Client: Which surface of the target does this binder cover?

Consultant: A mostly helical patch of a PadR family transcriptional regulator, where tyrosines and prolines lie among arginines and histidines. All structures and binding effects here are computed predictions, not measurements.

Client: Here is the target: MTPLGLAVLRLLRERPMHPYEVHQVIRDRAIDYAVKVRPGSLYHTFERLHQLTLIEPVETGREGRRPERTVYAITEVGHDAYLDNLRNLVRYPEEEYPVFVTAVEMLRTLDREEAVRLLEYRMTALEARLAADEQVHTSLTKRGLPRTSLLDHEFRHATRRAELEWVRELISEIRSGTLPWTDDEIKESPS

And the starting 65-residue minibinder: GLKAALRRVLNQYRDNPGMSTHEFKSRSFKAMDDFDDDDVKEVFTAVWLAKDSSQVAKVLEDFIS

Backbone model:
Amino acid sequence: MTPLGLAVLRLLRERPMHPYEVHQVIRDRAIDYAVKVRPGSLYHTFERLHQLTLIEPVETGREGRRPERTVYAITEVGHDAYLDNLRNLVRYPEEEYPVFVTAVEMLRTLDREEAVRLLEYRMTALEARLAADEQVHTSLTKRGLPRTSLLDHEFRHATRRAELEWVRELISEIRSGTLPWTDDEIKESPS
Amino acid sequence: GLKAALRRVLNQYRDNPGMSTHEFKSRSFKAMDDFDDDDVKEVFTAVWLAKDSSQVAKVLEDFIS
């Protein structure tokens, strides 16, 4: 089950909702920091959850008038699936393939000087993102959200900080010349 | 813009009327992905509620005009 699918089920555990309302609640609660929501992805997600019988449509119109909107409610199977999938995500680390790891594996394609210049640009971008993360955290705290509602934000901030620290150290090692880089340097390096 | 993106989807349907209602809706929602939520709200809801491809086409035609 996708992160968006879990977010939909979580919200429908609270009450039945129209799909556009789910979209708005994700934005209003800053859940989109953890789960990006687009109309196309949301449509596919609702279709899939319905196909799996995890949600069902419920009419909300009044007699003598056309229905205002069709809302979806989570099913009993949907409640069980939510909990089972959440437990597995917490228990087991899933393999992730960050785009930056690919670039790092190929980094020696660039000479040292170019690699350092590009990594310095990345370092500046990471610093800006960390500052923005701190501003979002401050804003949500001022709105009265408890820390337990911000753990996802804290985790992402911690991982970005770890990346920044790693990038800074790599730049230092490349500049100092202590890190073998060219094929010749690697052949002469004991390892 | 949004109207131009949705007109392209409508034209794709008209050029291939064997397209399923699911596929027609899928392309319509994908066309909305890059636009502001407030601009897409009404057409998003109308496309979602459409029961068949004829209703999807009508919703898009009315929105575009």

Taking that as the parent, the best design so far, what does Phe29Asp + Asp37Thr + Trp48Tyr do?

Consultant: Binder Phe29, in helix 2, rests on target Pro39 and Tyr43. In helix 3, Asp37 bonds with target His23 and Arg27, while Trp48 meets target Pro19, Tyr43 and Phe46. The variant is predicted to bind worse. No reliable pose emerges, and no single mutation can be blamed.

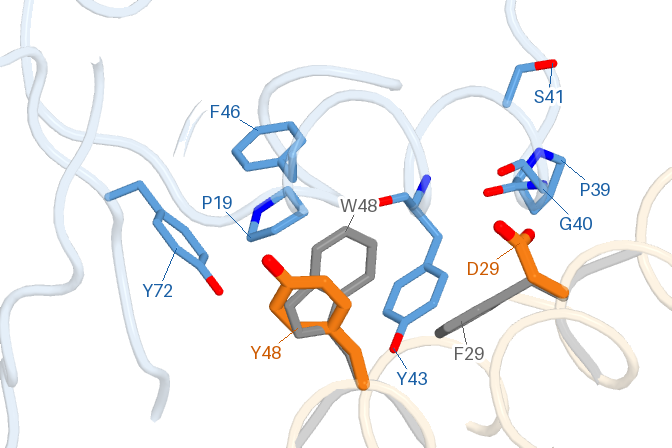
Trp48Tyr and Phe29Asp overlaid on the parent's pose, with old side chains gray, new ones orange, and target residues including Pro39 and Tyr43 blue. These views use one predicted model apiece and draw its polar contacts as dashes; the discussion ignores those that don't recur across predictions.

Client: What about Asp37Phe?

Consultant: That gives up the aspartate's hydrogen bond to target His23 and salt bridge to Arg27. It is predicted to bind far better and becomes the parent. The ring lies against target Tyr20, His23, Pro39 and Leu42, suggesting that burying this largely nonpolar patch outweighs the polar bonds. Binder Asp38 also picks up target Tyr20 and Arg27, and binder Leu49 reaches target Thr70.

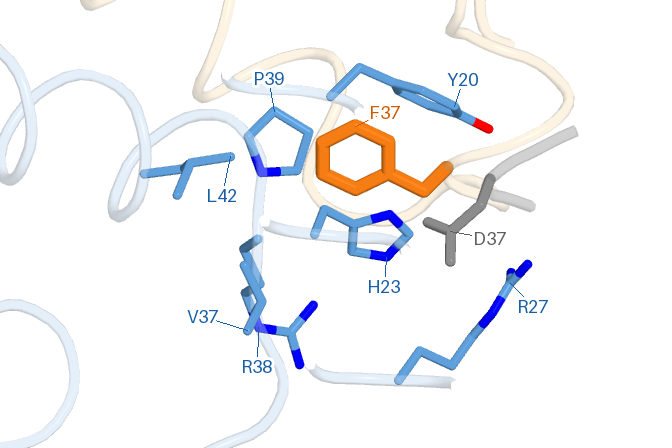
Asp37Phe among target Tyr20, His23, Arg27, Pro39 and Leu42.

Client: How does Asp33Ile fare?

Consultant: Asp33, in binder helix 2, lies against target Arg38 and hydrogen-bonds to the backbone of Gly40. The mutation is predicted to destabilize the complex greatly, leaving no dependable pose. Isoleucine's side chain cannot accept that bond, which may be the reason.

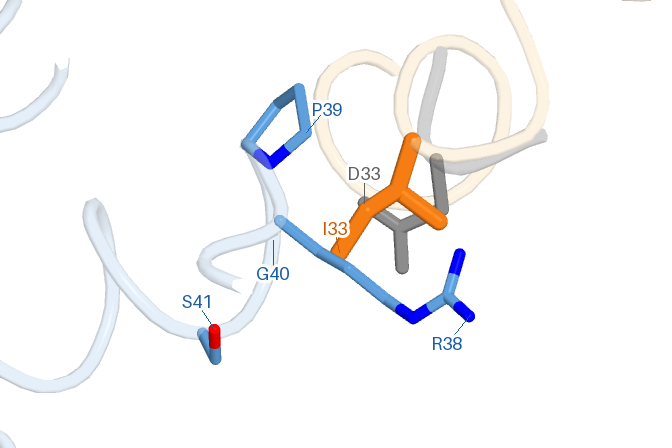
Asp33Ile overlaid on the parent's pose, beside target Arg38 and Gly40.

Client: And Phe44Leu?

Consultant: Binder Phe44, in helix 3, covers target Pro19, Tyr20 and Pro39. With leucine, the design is predicted to bind far worse and cannot be placed with confidence. Prolines stack well against aromatic faces, and a smaller, branched side chain probably cannot span these rings.

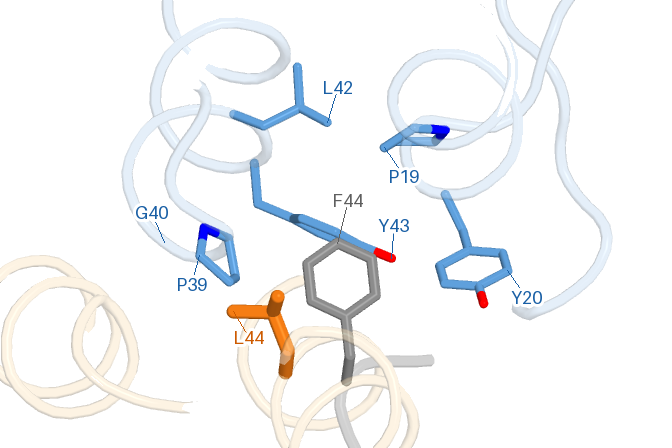
Phe44Leu with target Pro19, Tyr20 and Pro39.

Client: What happens with Thr45Ile?

Consultant: Thr45, next along binder helix 3, only grazes target His18. Isoleucine is predicted to stabilize the complex, so it joins Phe37 in the parent. It settles against His18, probably because the larger nonpolar side chain closes a gap that threonine leaves.

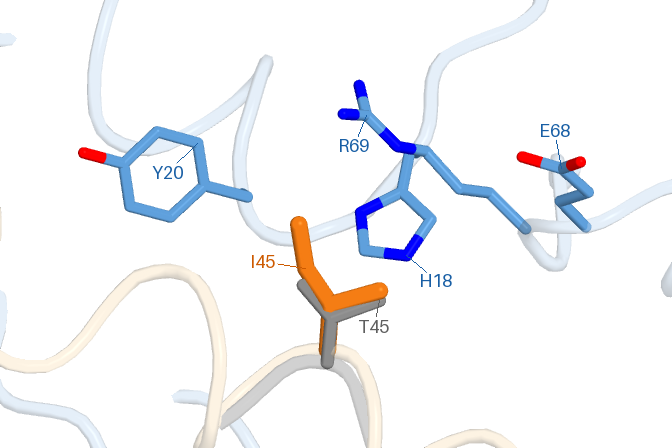
Thr45Ile near target His18 and Tyr20.

Client: How about Asp38Tyr?

Consultant: Binder Asp38, in helix 3, hydrogen-bonds to target Tyr20 and pairs with Arg27. This variant is predicted to bind worse, so aspartate stays. Tyrosine merely brushes target Tyr20, Gln24, Arg27 and Asp28, and binder Phe37 loses contact with target Arg38 and Leu42, though it gains a backbone hydrogen bond to Tyr20. Losing the charge pair plausibly contributes.

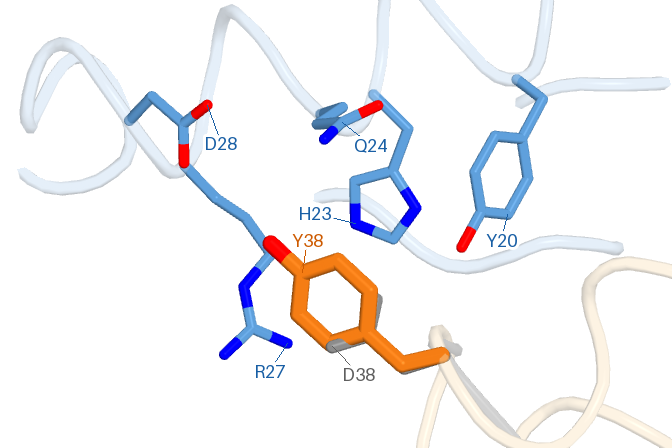
Asp38Tyr facing target Tyr20, Gln24, Arg27 and Asp28.

Client: What does Lys41Tyr do?

Consultant: Lys41, in binder helix 3, lies along target Tyr20. The swap is predicted to destabilize the complex severely. Tyrosine still touches Tyr20, so the contacts do not explain the loss.

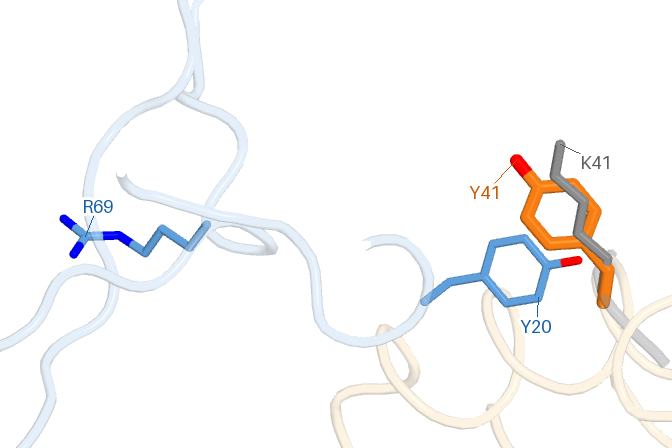
Lys41Tyr with target Tyr20 and Arg69.

Client: And Trp48Val?

Consultant: In this parent, binder Trp48 nestles among target Pro19, Leu42, Tyr43, Phe46 and Tyr72, and hydrogen-bonds to Tyr72. The valine variant is predicted to bind far worse, with no trustworthy pose. Valine is presumably too small to fill that hydrophobic hollow, and its side chain offers no hydrogen bond.

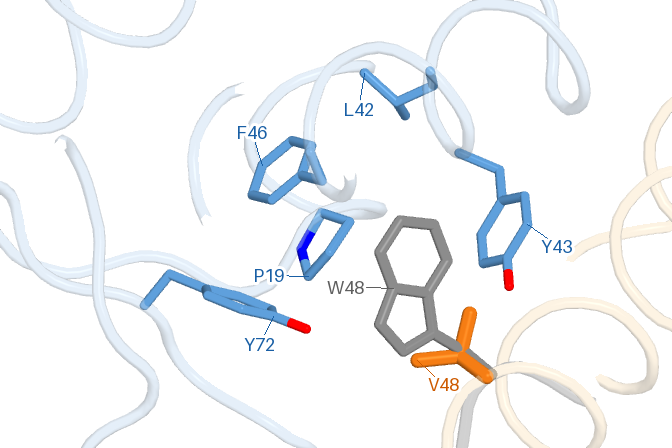
Trp48Val overlaid on the parent's pose, among target Pro19, Leu42, Tyr43, Phe46 and Tyr72.

Client: What comes of Phe29Tyr?

Consultant: This adds a hydroxyl to the binder ring resting on target Pro39 and Tyr43. Predicted binding is about the same, and the parent keeps phenylalanine. Tyrosine holds both contacts, which suggests that the ring does the work and the hydroxyl is tolerated.

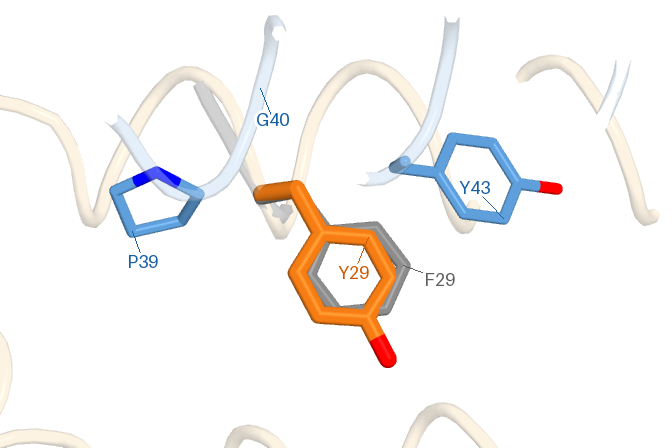
Phe29Tyr beside target Pro39, Gly40 and Tyr43.

Client: And Phe29Ala, at the same position?

Consultant: That cuts the ring over target Pro39 and Tyr43 back to a methyl group. It is predicted to bind far worse. Alanine still touches both and adds a backbone hydrogen bond with target Gly40, but binder Phe44 loses target Pro19 and Tyr20, and binder Trp48 loses target Leu42. The ring may both bury surface and hold the binder at an angle that seats helix 3.

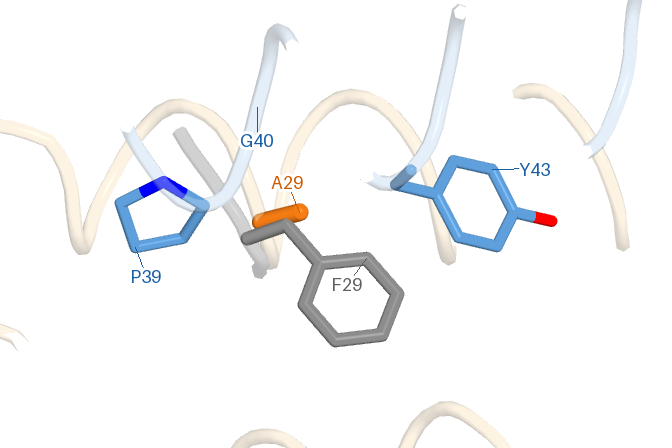
Phe29Ala beside target Pro39, Gly40 and Tyr43.

Client: How does Phe37Trp + Lys41Arg + Leu49Asp fare?

Consultant: All lie in binder helix 3. Phe37 touches target Tyr20, His23, Arg38, Pro39 and Leu42, Lys41 leans on target Tyr20, and Leu49 skims target Glu68 and Thr70. Together the mutations are predicted to stabilize the complex, and all three pass into the parent.

Trp37 lets go of target Leu42 but hydrogen-bonds to the backbone of target Val37, using a donor that phenylalanine lacks. Arg41 stays on target Tyr20. Asp49 hydrogen-bonds to target His18 and Thr70 and lies against Arg69, while binder Asp38 loses its bond to target Tyr20. The new polar bonds may explain the gain, but no mutation can be credited alone.

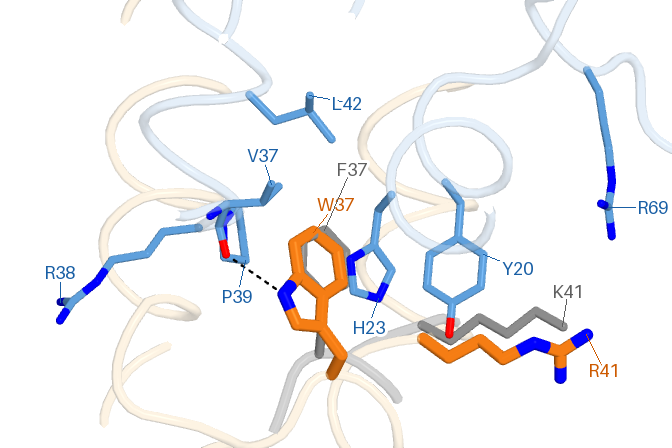
Phe37Trp and Lys41Arg with target Tyr20, His23, Val37 and Pro39.

Client: What about Asp33Trp?

Consultant: Binder Asp33 still meets target Arg38 and bonds to the Gly40 backbone. With tryptophan, the design is predicted to bind far worse. The ring touches both residues, but the hydrogen bond is gone. As with isoleucine, nonpolar bulk seems a poor substitute for a small, negatively charged acceptor beside an arginine.

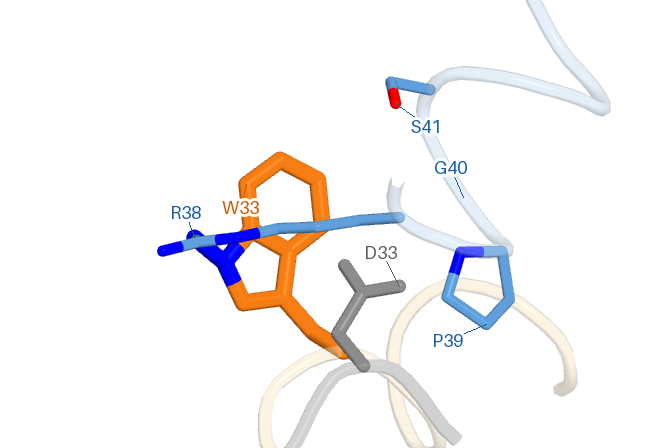
Asp33Trp next to target Arg38, Pro39 and Gly40.

Client: What does Ser26Ala do?

Consultant: Ser26, in binder helix 2, touches target Tyr43. The predicted stability of the complex hardly changes, so serine remains. Alanine keeps that contact, implying that the hydroxyl adds little here.

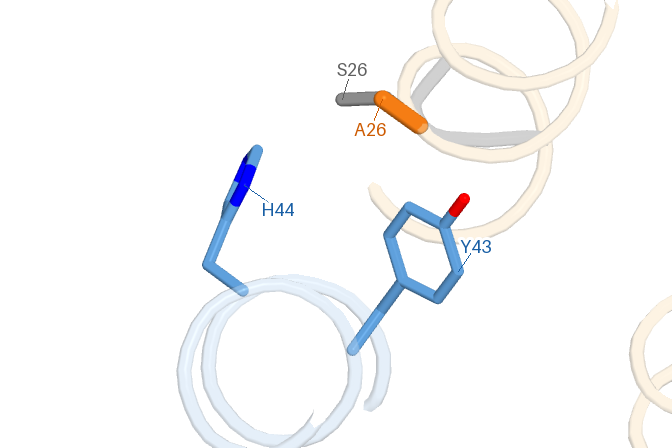
Ser26Ala near target Tyr43 and His44.

Client: And Val59Ile?

Consultant: Val59 sits in binder helix 4, with no lasting contact to the target. The variant is predicted to bind about as well as the parent and is not carried forward. Isoleucine also stays clear of the target, which probably explains why.

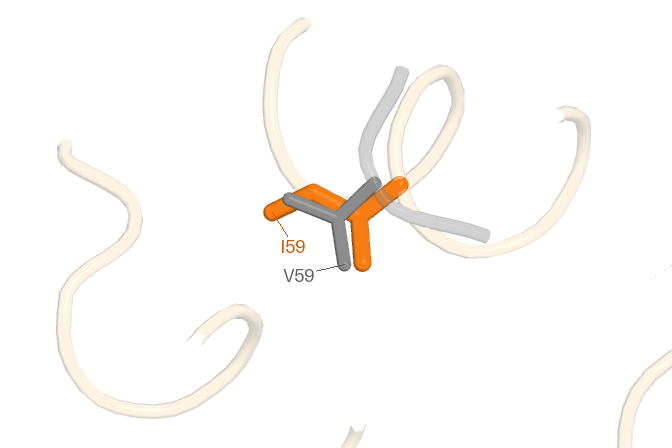
Val59Ile, with no target residue near enough to draw.

Client: How about His22Phe + Phe44Met + Trp48Leu?

Consultant: His22, in binder helix 2, hydrogen-bonds to target Tyr43 and touches Glu47. Phe44 now covers target Tyr20 and Pro39, and Trp48 fills its hollow while also reaching target His18 and Thr70. This set is predicted to destabilize the complex. Phe22 keeps its neighbours but not the hydrogen bond, Met44 keeps both partners, and Leu48 retains only target His18 and Pro19. The emptied hollow is a likely cause, though the three effects cannot be separated.

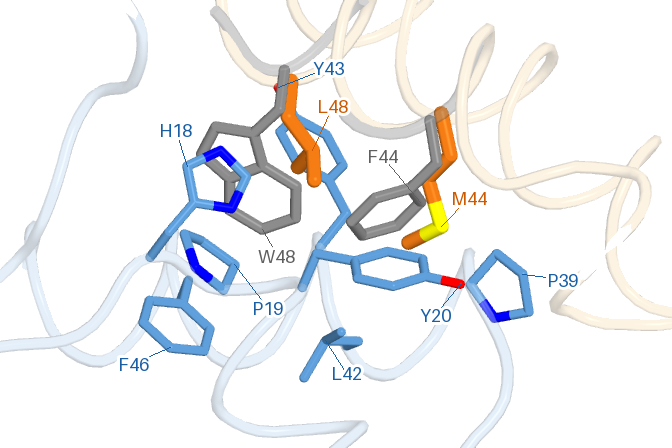
Trp48Leu and Phe44Met with target His18, Pro19, Tyr20, Pro39 and Phe46.

Client: What happens with Phe29Ile + Trp37Ser + Trp48Leu?

Consultant: These replace three binder rings: Phe29 on target Pro39 and Tyr43, Trp37 among target Tyr20, His23 and Pro39, and Trp48 in the hollow by target Phe46. The result is predicted to bind far worse, and no convincing pose remains. Removing so much aromatic surface probably undermines the interface, though each mutation's share is unknown.

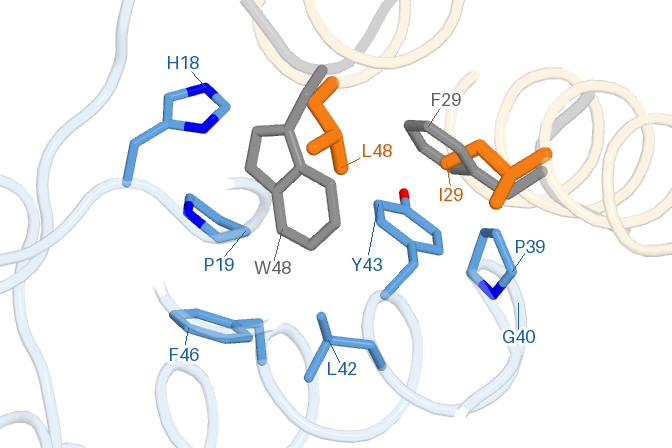
Trp48Leu and Phe29Ile with target Pro19, Pro39, Tyr43 and Phe46.

Client: And Lys51Pro?

Consultant: Lys51 lies in a binder loop and has no consistent partner on the target. Predicted binding is essentially unchanged, and the parent stands. Proline makes no steady contact either, and the loop apparently accommodates its rigid backbone.

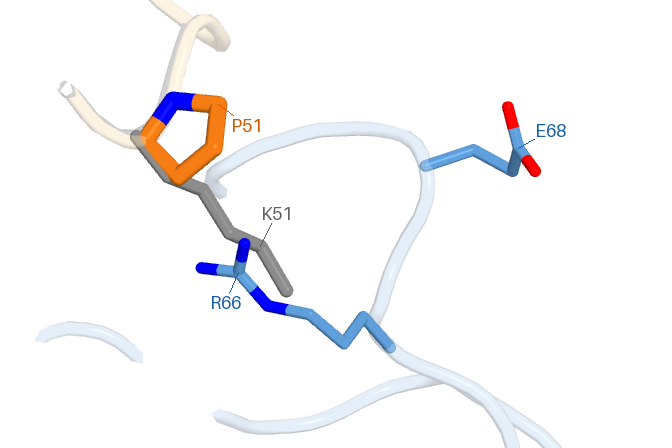
Lys51Pro with target Arg66 and Glu68.

Client: Which design comes out best overall?

Consultant: The one carrying Asp37Trp + Lys41Arg + Thr45Ile + Leu49Asp, which is predicted to bind far better than the start. Its sequence is: GLKAALRRVLNQYRDNPGMSTHEFKSRSFKAMDDFDWDDVREVFIAVWDAKDSSQVAKVLEDFIS

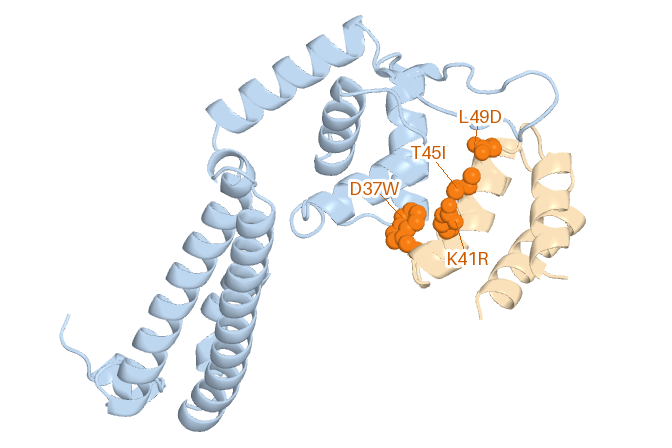
The whole final complex, with the target pale blue, the binder pale orange and the side chains that differ from the start as orange spheres.

Client: So what does this target want from a binder?

Consultant: The predictions favor two helices that lay aromatic rings over the target's prolines and tyrosines. On the binder, that means phenylalanine or tyrosine at 29, phenylalanine or tryptophan at 37, phenylalanine at 44, and tryptophan at 48 to fill the hollow and bond with target Tyr72. Isoleucine at 45 extends the packing to target His18.

Around that core, they favor aspartate at binder position 33, for target Arg38 and the Gly40 backbone, and at 38, for target Arg27. Binder position 41 suits a long, flexible lysine or arginine, and aspartate fits at 49, although Arg41 and Asp49 are supported only as a set with Trp37. Binder positions 26, 51 and 59 tolerate the substitutions tried.

For predicted binding, avoid shrinking the core rings, replacing the aspartates at 33 and 38 with bulky uncharged side chains, or putting tyrosine at 41.